The starting design is an antibody Fv set against the large ribosomal subunit protein uL23 of Methanothermobacter thermautotrophicus, with both of its chains touching the target.

Target sequence: MDPYAVIMKPHVTEKSMNLIDQNNELAFVVMRKSTKKDVRRAFEELFAVKVERVNTQVTPRGQKIAYIKLAKEHSAEDIAVKLGVF

Starting design: VH: QVQLVQSGAEVKKPGSSVKVSCKASGGTFSKIEISWVRQAPGQGLEYLGWIFLNSGNKKYNEKFKGRVTITADKSTSTAYMELSSLRSEDTAVYYCARDEYYRGQRATPFAYWGQGTMVTVSS VL: DVVMTQSPLSLPVTLGQPASISCRSSQSIDENDFFISFYWFQQRPGQSPRRLIYKISNRDSGVPDRFSGSGSGTDFTLKISRVEAEDVGVYYCMQESPRRYTFGQGTKLEIK

Predicted structure:
Amino acid sequence: MDPYAVIMKPHVTEKSMNLIDQNNELAFVVMRKSTKKDVRRAFEELFAVKVERVNTQVTPRGQKIAYIKLAKEHSAEDIAVKLGVF
Amino acid sequence: QVQLVQSGAEVKKPGSSVKVSCKASGGTFSKIEISWVRQAPGQGLEYLGWIFLNSGNKKYNEKFKGRVTITADKSTSTAYMELSSLRSEDTAVYYCARDEYYRGQRATPFAYWGQGTMVTVSS
Amino acid sequence: DVVMTQSPLSLPVTLGQPASISCRSSQSIDENDFFISFYWFQQRPGQSPRRLIYKISNRDSGVPDRFSGSGSGTDFTLKISRVEAEDVGVYYCMQESPRRYTFGQGTKLEIK
Repeated sequence: MDPYAVIMKPHVTEKSMNLIDQNNELAFVVMRKSTKKDVRRAFEELFAVKVERVNTQVTPRGQKIAYIKLAKEHSAEDIAVKLGVF
Repeated sequence: QVQLVQSGAEVKKPGSSVKVSCKASGGTFSKIEISWVRQAPGQGLEYLGWIFLNSGNKKYNEKFKGRVTITADKSTSTAYMELSSLRSEDTAVYYCARDEYYRGQRATPFAYWGQGTMVTVSS
Repeated sequence: DVVMTQSPLSLPVTLGQPASISCRSSQSIDENDFFISFYWFQQRPGQSPRRLIYKISNRDSGVPDRFSGSGSGTDFTLKISRVEAEDVGVYYCMQESPRRYTFGQGTKLEIK
């Protein structure tokens, strides 16, 4: 599965920004039919990191949001800077 | 103000390795990404891989998987690219380059370039 | 794999005249896609490449306004409204995605 088909764009909110600093965790809009395993595999391929865990939820508008915590040897902040989240 | 300074030219024999350095200065220093590109004589540009200096996160062009090693020393703001099992077709100028960073939008690649390092592979 | 095809490969131009360089991507570039974009670079003789245009049409700092980038889909163009002697060199287009960067083969601009 194409990683850019699964991981679509950053999901930027006050909550997701706090998770970057406080929990080494990023939020992304992901393909609606993707599983947590699809998201983990795609994210690890895109950013060359290890993912500790993925949680997903669907918003009232029907978007699927993935909350992706990185292993501690990787930096969510570095990715956020690259992506312009800050 | 952003400046990338590379190590000097090298002449190598086939089968050996080369390690090129790239020291970054100026700008926001702790959160920079360094990319590596090469250009064979009379040819175009070829991407090798990247590294974040701060965390050591890195990714290689799959064409060079197993032959290229990219590392960083964040205390000196220096990235390194090592290419092993050299062949004559690896003769090229090797460049490092850095992204431009913005608030509120994605960083853009290859905004700043080093002066280049000529690597010649010959018997 | 994405292939970037430039034309012409050699572009002799009279000083003060316009020049146009085309670049075609084998895959469509959607400017609304967060991860994919398009760039132009200049390499003067004996120098490192220099980025001219980022994200299709944005001039980098210090790039003269006689340079402009445009395009969408698979077709992109770099235009120089009035060529100056300092514009001699090779011009490269590039497609970006985080997992790879693909450069065009280059267009050599010369003064005739």

Binder residues carry H: for the heavy chain or L: for the light, numbered sequentially along each, while target residues have no prefix. The heavy chain lies along the helix from Glu77 to Leu83, where H:Glu33 and H:Asp99 form salt bridges with Lys82. The light chain rests L:Phe34 and L:Phe35 on a largely hydrophobic patch that includes Tyr4, Ile7, Pro10 and Phe47. All structures and outcomes here are computed predictions, with no experiment behind them.

What does L:F35W + L:R99L + L:R100G do?

In silico it performs about the same as the start, which remains the incumbent, the best design so far. L:Trp35 reaches more of the hydrophobic patch and hydrogen bonds to the backbone of Ile7 and Met8, while L:Leu99 meets Pro3 and Tyr4. Heavy-chain polar contacts with Asp78, His74 and Glu45 are lost, perhaps offsetting those gains.

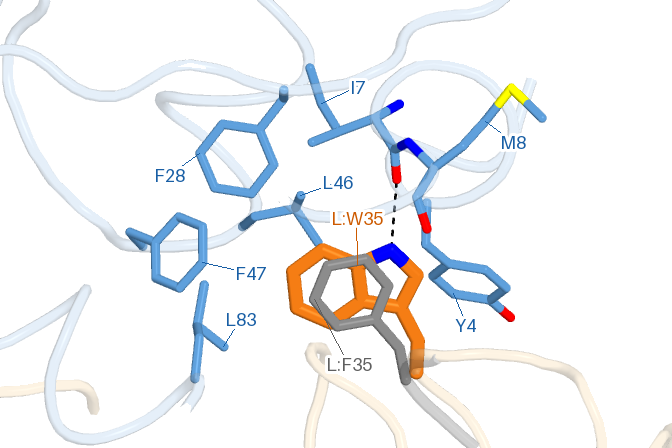
L:F35W beside Ile7, Met8 and Phe47, with the old side chain gray, the new one orange and target residues blue. Dashes in these pictures mark polar contacts in a single prediction; only those that persist from model to model count as bonds in the text.

How does H:K31L + L:F35Y fare?

It underperforms the start in silico. L:Tyr35 adds Met8 and Leu83 but leaves Phe47. H:Leu31 gives up the lysine's salt bridge with Glu77 and finds no steady partner, suggesting that a purely aliphatic side chain offers little to this acidic spot.

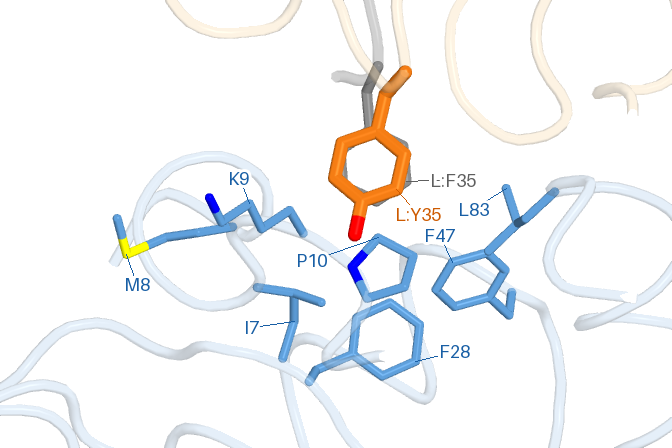
L:F35Y with Ile7, Met8, Phe47 and Leu83.

What about H:K31H + L:F35W?

This design outperforms the start by a wide margin in silico and becomes the incumbent. H:His31 trades the salt bridge for packing against Glu77, Asp78 and Val81, plus a hydrogen bond to Asp78. L:Trp35 again bonds to the backbone of Ile7 and Met8, which a phenylalanine ring cannot do. Since tryptophan brought no net gain with its earlier companions, the histidine or the pairing probably matters.

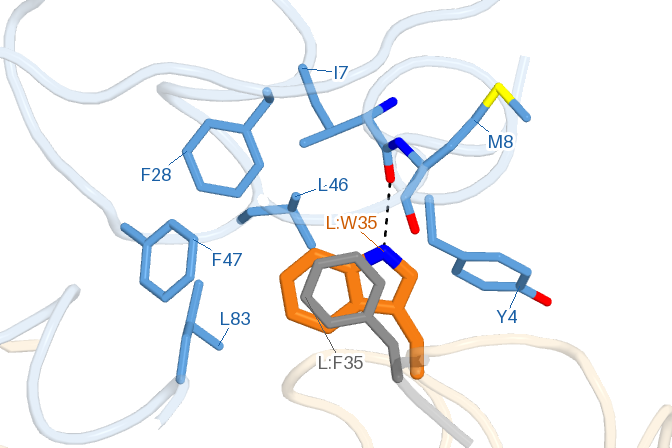
L:F35W among Tyr4, Ile7, Met8 and Leu46.

What comes of adding H:N57T + H:Y101V + L:S97R?

The result is level with the incumbent in silico, and the replacements are not kept. H:Thr57 holds His74 but drops the asparagine's bonds to the backbone of Phe47 and Ala48. The small H:Val101 only grazes Val81, where tyrosine covered Val81 and Lys82. L:Arg97 sits more fully against Tyr4, which may compensate.

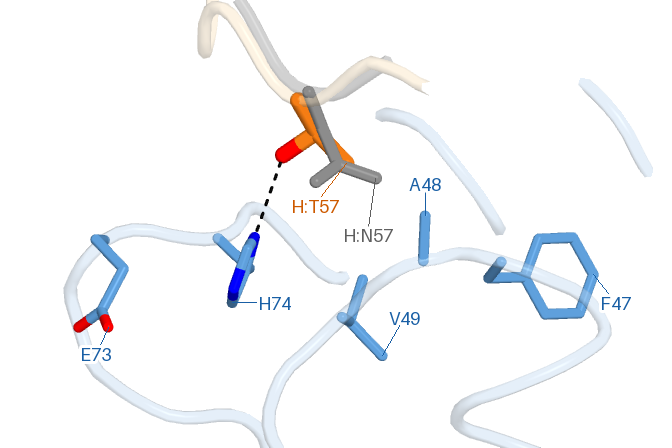
H:N57T near Phe47, Ala48 and His74.

And H:N57T + H:R106P + L:R99L?

It slightly outperforms the incumbent in silico, and all three are carried forward. H:Thr57 both bonds to and rests against His74, and H:Pro106 extends the Leu83 contact to Gly84. L:Arg99 had placed a positive charge close to Lys82, whereas leucine lies against Lys82 and Phe47. Relief of that repulsion is a plausible contributor, though it is not isolated.

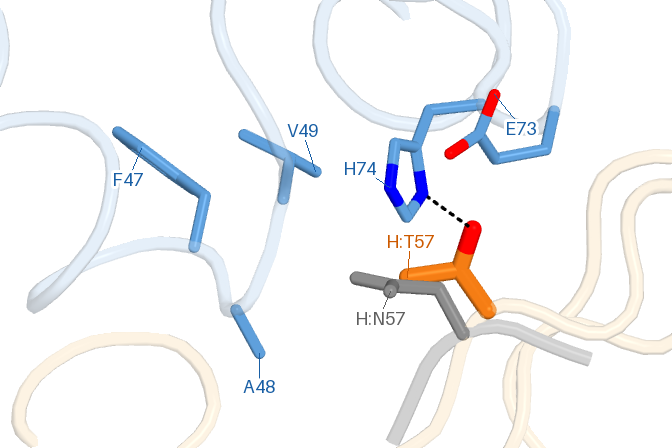
H:N57T with Ala48, Val49 and His74.

Where does H:W50F + L:I29F + L:P98M lead?

The design underperforms in silico. L:Phe29 newly reaches Tyr4, and L:Met98 meets Phe47 and Leu83 where proline only brushed Leu46. However, the smaller ring of H:Phe50 loses Ala48, and L:Tyr101 loses its hydrogen bond to Lys82. These losses may outweigh the added hydrophobic contact.

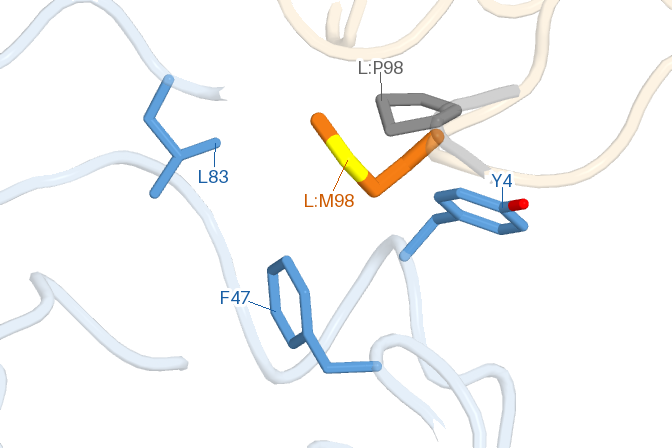
L:P98M beside Tyr4, Phe47 and Leu83.

What happens with H:H31K + H:K58I?

In silico, it falls far below the incumbent. H:Lys31 keeps Val81 but lacks the histidine's packing on Glu77 and bond to Asp78. H:Ile58, like the lysine before it, hardly meets Ala48. The lost histidine is therefore the likelier cause.

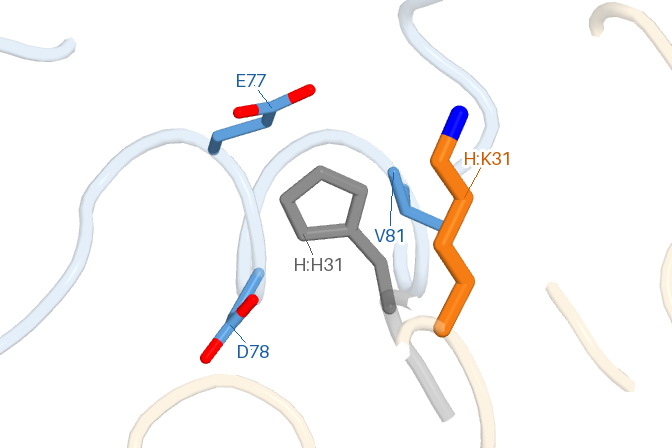
H:H31K with Glu77, Asp78 and Val81.

How does L:D33V + L:F34V + L:P98V compare?

It underperforms heavily in silico. L:Val34 touches Lys9 in place of the ring's contact with Pro10, L:Val33 skims Tyr4, and L:Val98 gains Tyr4, Leu46 and Phe47. Across the interface, H:His31 loses Glu77 and Asp78 and H:Trp50 loses Ala48, hinting that the whole Fv settles differently.

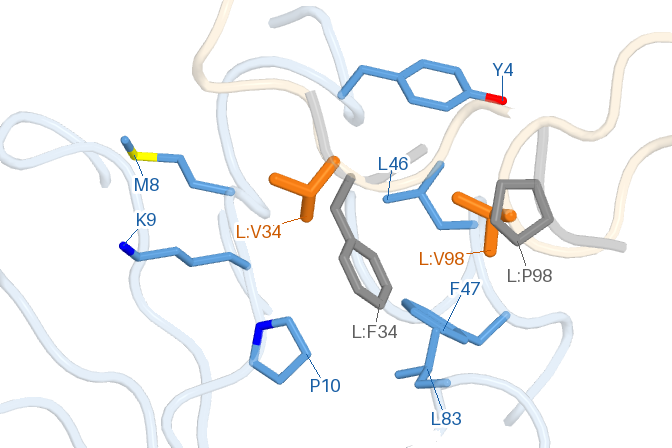
L:P98V and L:F34V with Tyr4, Lys9, Pro10 and Phe47.

What is the effect of H:F29S + H:T57N?

This pair underperforms the incumbent by a large margin in silico. H:Ser29 loses the phenylalanine's contact with Val81, and H:Asn57 only brushes His74 and its surroundings. H:His31 also lets go of Glu77 and Asp78, so the cost may come from a wider shift that neither replacement explains alone.

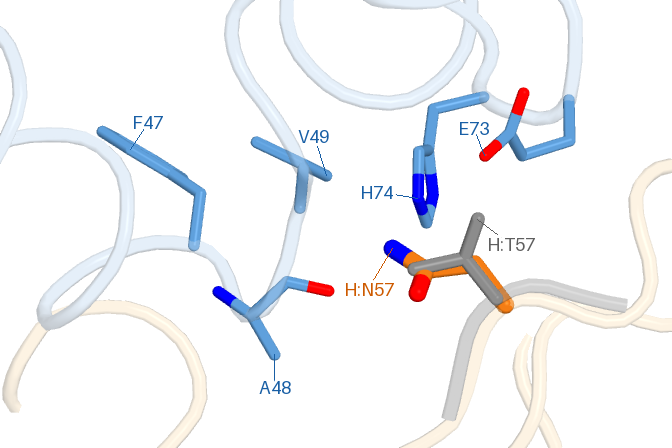
H:T57N near Phe47, Ala48, Val49 and His74.

How does H:F29W + H:N54Y turn out?

It underperforms slightly in silico. H:Trp29 covers Val81 as phenylalanine did, while H:Tyr54 forfeits the asparagine's hydrogen bond to Asp78. Backbone bonds from H:Gly104 to Phe86 and H:Ala107 to Lys82 also go, although the alanine gains one to Val81. The larger rings seem to add nothing useful.

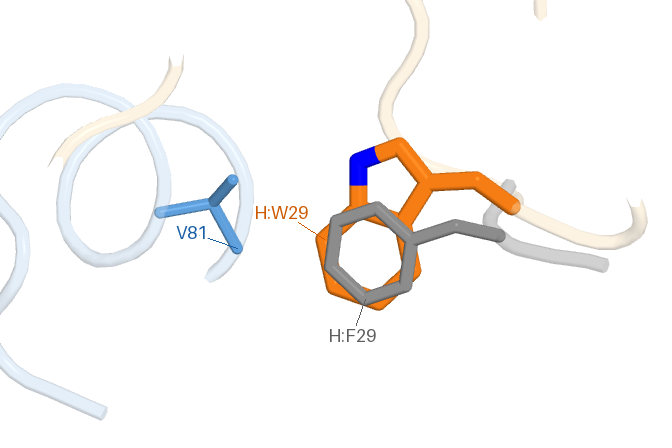
H:F29W beside Val81.

What follows from H:F29W + H:H31Y + H:P109S?

The incumbent outperforms this design in silico. H:Tyr31 still covers Glu77 and Val81 but bonds to Glu77 instead of Asp78. H:Trp29 has no steady contact here, and L:Trp35 loses Met8. A new hydrogen bond from H:Ser109 to Lys82 apparently does not make up the difference.

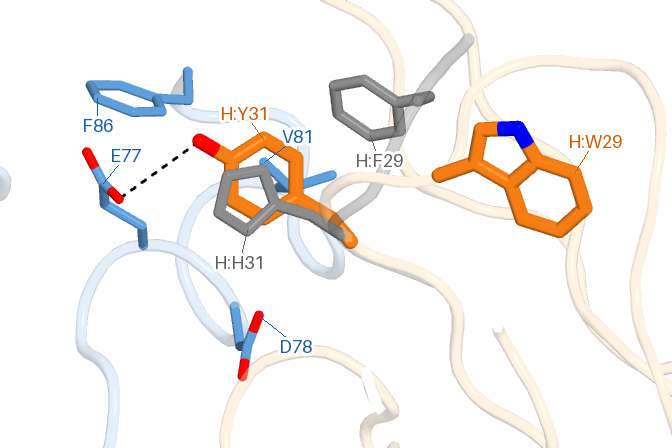
H:H31Y and H:F29W with Glu77, Asp78 and Val81.

What does H:H31W + H:S55Q + L:F34V yield?

It underperforms severely in silico. The prediction cannot place the binder reliably, so there are no new contacts to interpret. In the incumbent, H:His31 and H:Ser55 both bond to Asp78 and L:Phe34 rests on Pro10, and disturbing both ends of the interface together may be too much.

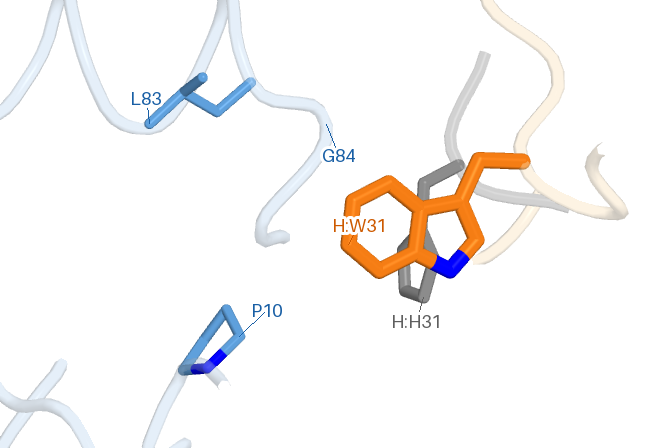
H:H31W, with the old binder laid onto the new pose and Pro10, Leu83 and Gly84 drawn.

What if H:P106R + L:W35F restores two starting residues?

Little changes in silico, and the incumbent stays. H:Arg106 keeps Leu83 but not Gly84. L:Phe35 gives up the backbone bonds to Ile7 and Met8 while still lying against Tyr4, Ile7, Phe47 and Leu83. This suggests that aromatic packing does most of the work there, with the tryptophan's hydrogen bonds dispensable in this setting.

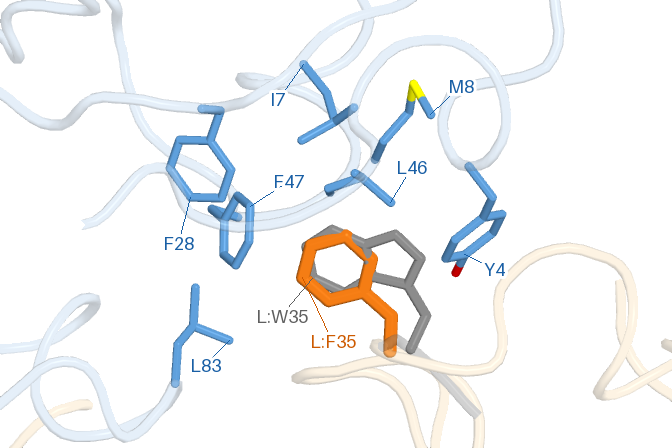
L:W35F among Tyr4, Ile7, Met8 and Phe47.

How does L:S97R + L:P98V do?

In silico it narrowly outperforms the incumbent and takes its place. L:Arg97 stays against Tyr4, bonding to it through the backbone, and reaches Asp2 for a salt bridge that serine could not form. L:Val98 exchanges the proline's faint touch on Leu46 for packing against Leu83. Each appeared earlier in a design that was not kept, so their benefit seems to depend on context.

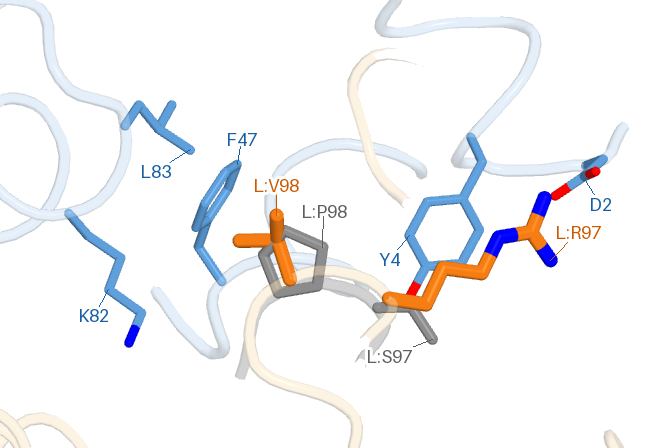
L:P98V and L:S97R with Asp2, Tyr4 and Leu83.

Where does H:F29L + H:A107G + L:R97T stand?

It roughly ties the incumbent in silico and is not adopted. H:Leu29 loses Val81 and L:Thr97 loses Asp2, while H:Gly107 preserves the backbone bond to Lys82. A regained salt bridge from H:Lys59 to Glu45 may help balance the losses, or the lost contacts may simply count for little.

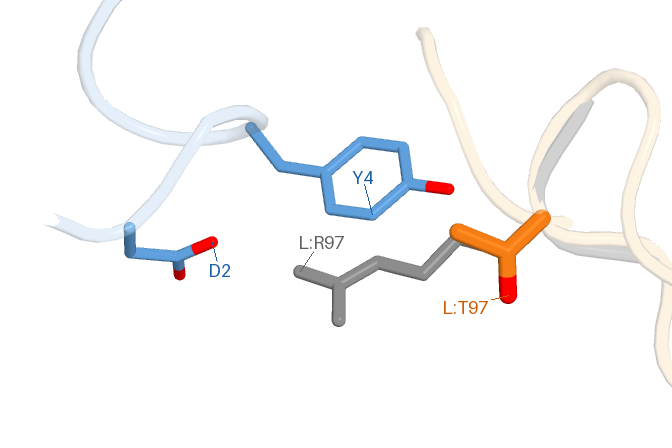
L:R97T beside Asp2 and Tyr4.

What results from H:F52K + H:R103V?

This design underperforms in silico. H:Phe52 lay against Asp78, whereas lysine only skims Asp78 and Lys82, and H:Asp99 loses its salt bridge with Lys82. An extra positive charge may be unwelcome near that target lysine. H:Val103 remains as marginal to Phe86 as the arginine was.

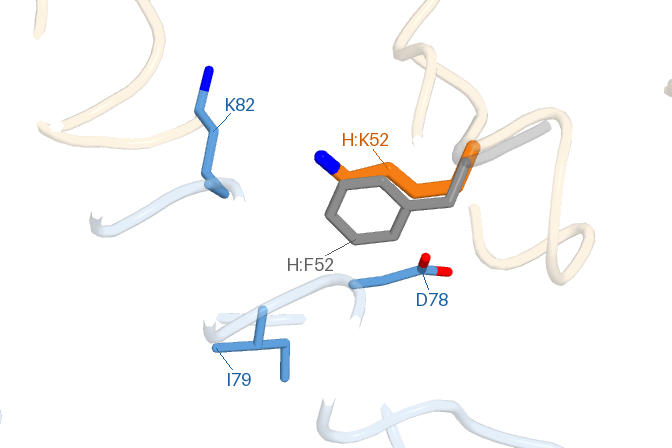
H:F52K with Asp78, Ile79 and Lys82.

What about H:W50I + H:Y101N + L:W35M?

The incumbent far outperforms it in silico. H:Ile50 loses Phe47 and Ala48, and H:Asn101 scarcely reaches Val81 and drops the bond to the Phe86 backbone. L:Met35 leaves the patch around Ile7 for Lys82 and Leu83. Removing three aromatic rings probably strips away too much packing surface, though their shares cannot be separated.

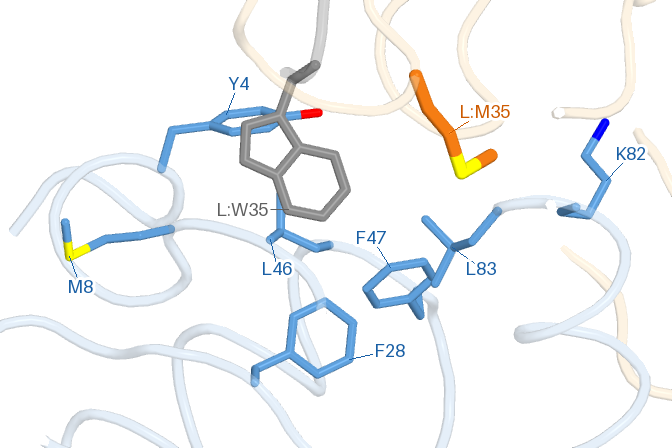
L:W35M with Tyr4, Phe47, Lys82 and Leu83.

How does H:E33Y + H:T57L perform?

It underperforms sharply in silico. H:Tyr33 leans on Lys82 without the glutamate's salt bridge, and H:Leu57, whose side chain cannot hydrogen bond, moves from His74 to Ala48 and Val49. H:Trp50 loses Phe47 and Ala48 and H:Phe52 loses Asp78, so the bulkier side chains may be displacing their neighbours.

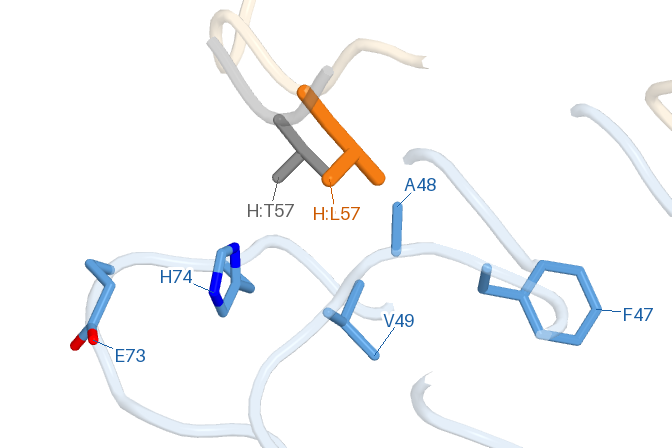
H:T57L near Ala48, Val49 and His74.

And H:E33L + H:T57N + L:R97L?

It comes out about even with the incumbent in silico and is not carried forward. H:Leu33 and L:Leu97 give up the salt bridges with Lys82 and Asp2, so neither bridge appears essential. H:Asn57 keeps a hydrogen bond to His74 and adds bonds to the backbone of Phe47 and Ala48, possibly compensating.

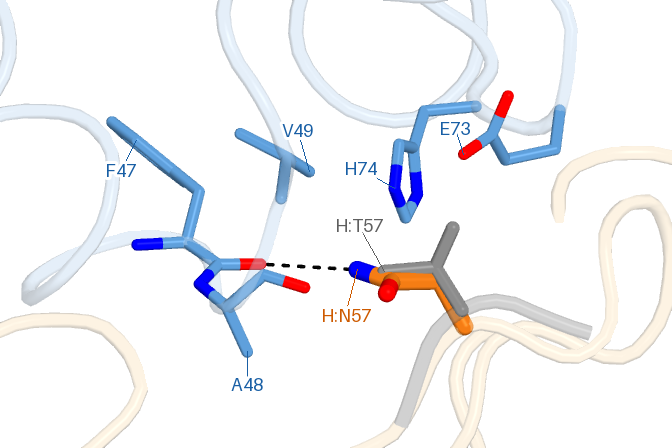
H:T57N with Phe47, Ala48 and His74.

The best design overall carries H:K31H + H:N57T + H:R106P + L:F35W + L:S97R + L:P98V + L:R99L. It far outperforms the start in silico, and its interface is predicted with confidence.

Final design: VH: QVQLVQSGAEVKKPGSSVKVSCKASGGTFSHIEISWVRQAPGQGLEYLGWIFLNSGTKKYNEKFKGRVTITADKSTSTAYMELSSLRSEDTAVYYCARDEYYRGQPATPFAYWGQGTMVTVSS VL: DVVMTQSPLSLPVTLGQPASISCRSSQSIDENDFWISFYWFQQRPGQSPRRLIYKISNRDSGVPDRFSGSGSGTDFTLKISRVEAEDVGVYYCMQERVLRYTFGQGTKLEIK

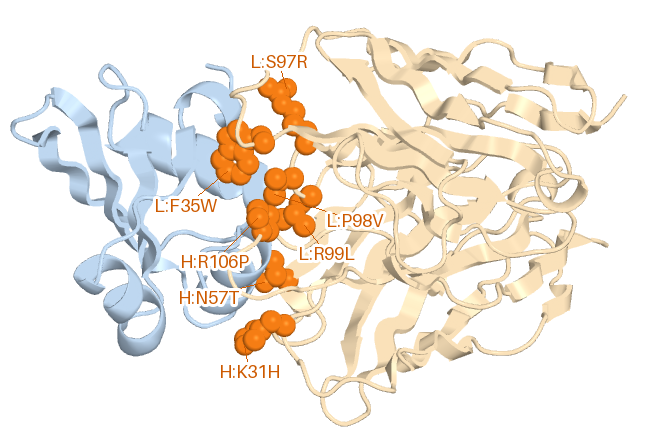
The whole final complex, with the target pale blue, the binder pale orange and side chains that differ from the start as orange spheres.

What, then, does this target want from a binder?

Along the helix, the predictions favor H:His31, a compact polar ring that covers Glu77 and Val81 and bonds to Asp78 alongside H:Asn54 and H:Ser55. Around Lys82 they favor the acidic H:Asp99, a backbone bond from H:Ala107 and uncharged neighbours such as L:Leu99, while the charge of H:Glu33 seems optional. The hydrophobic surfaces suit aromatic side chains: tryptophan or phenylalanine at L:35, L:Phe34 on Pro10, and H:Trp50 over Phe47 and Ala48. A small polar residue at H:57 suits His74, and L:Arg97 with L:Val98 gives a slight predicted gain.

The predictions disfavor new positive charge near Lys82, shrinking several aromatics at once, adding bulk at H:33 and H:57 together, and replacing H:His31. These preferences are inferred from combined replacements, and they suggest that a new contact helps little when it unseats others elsewhere.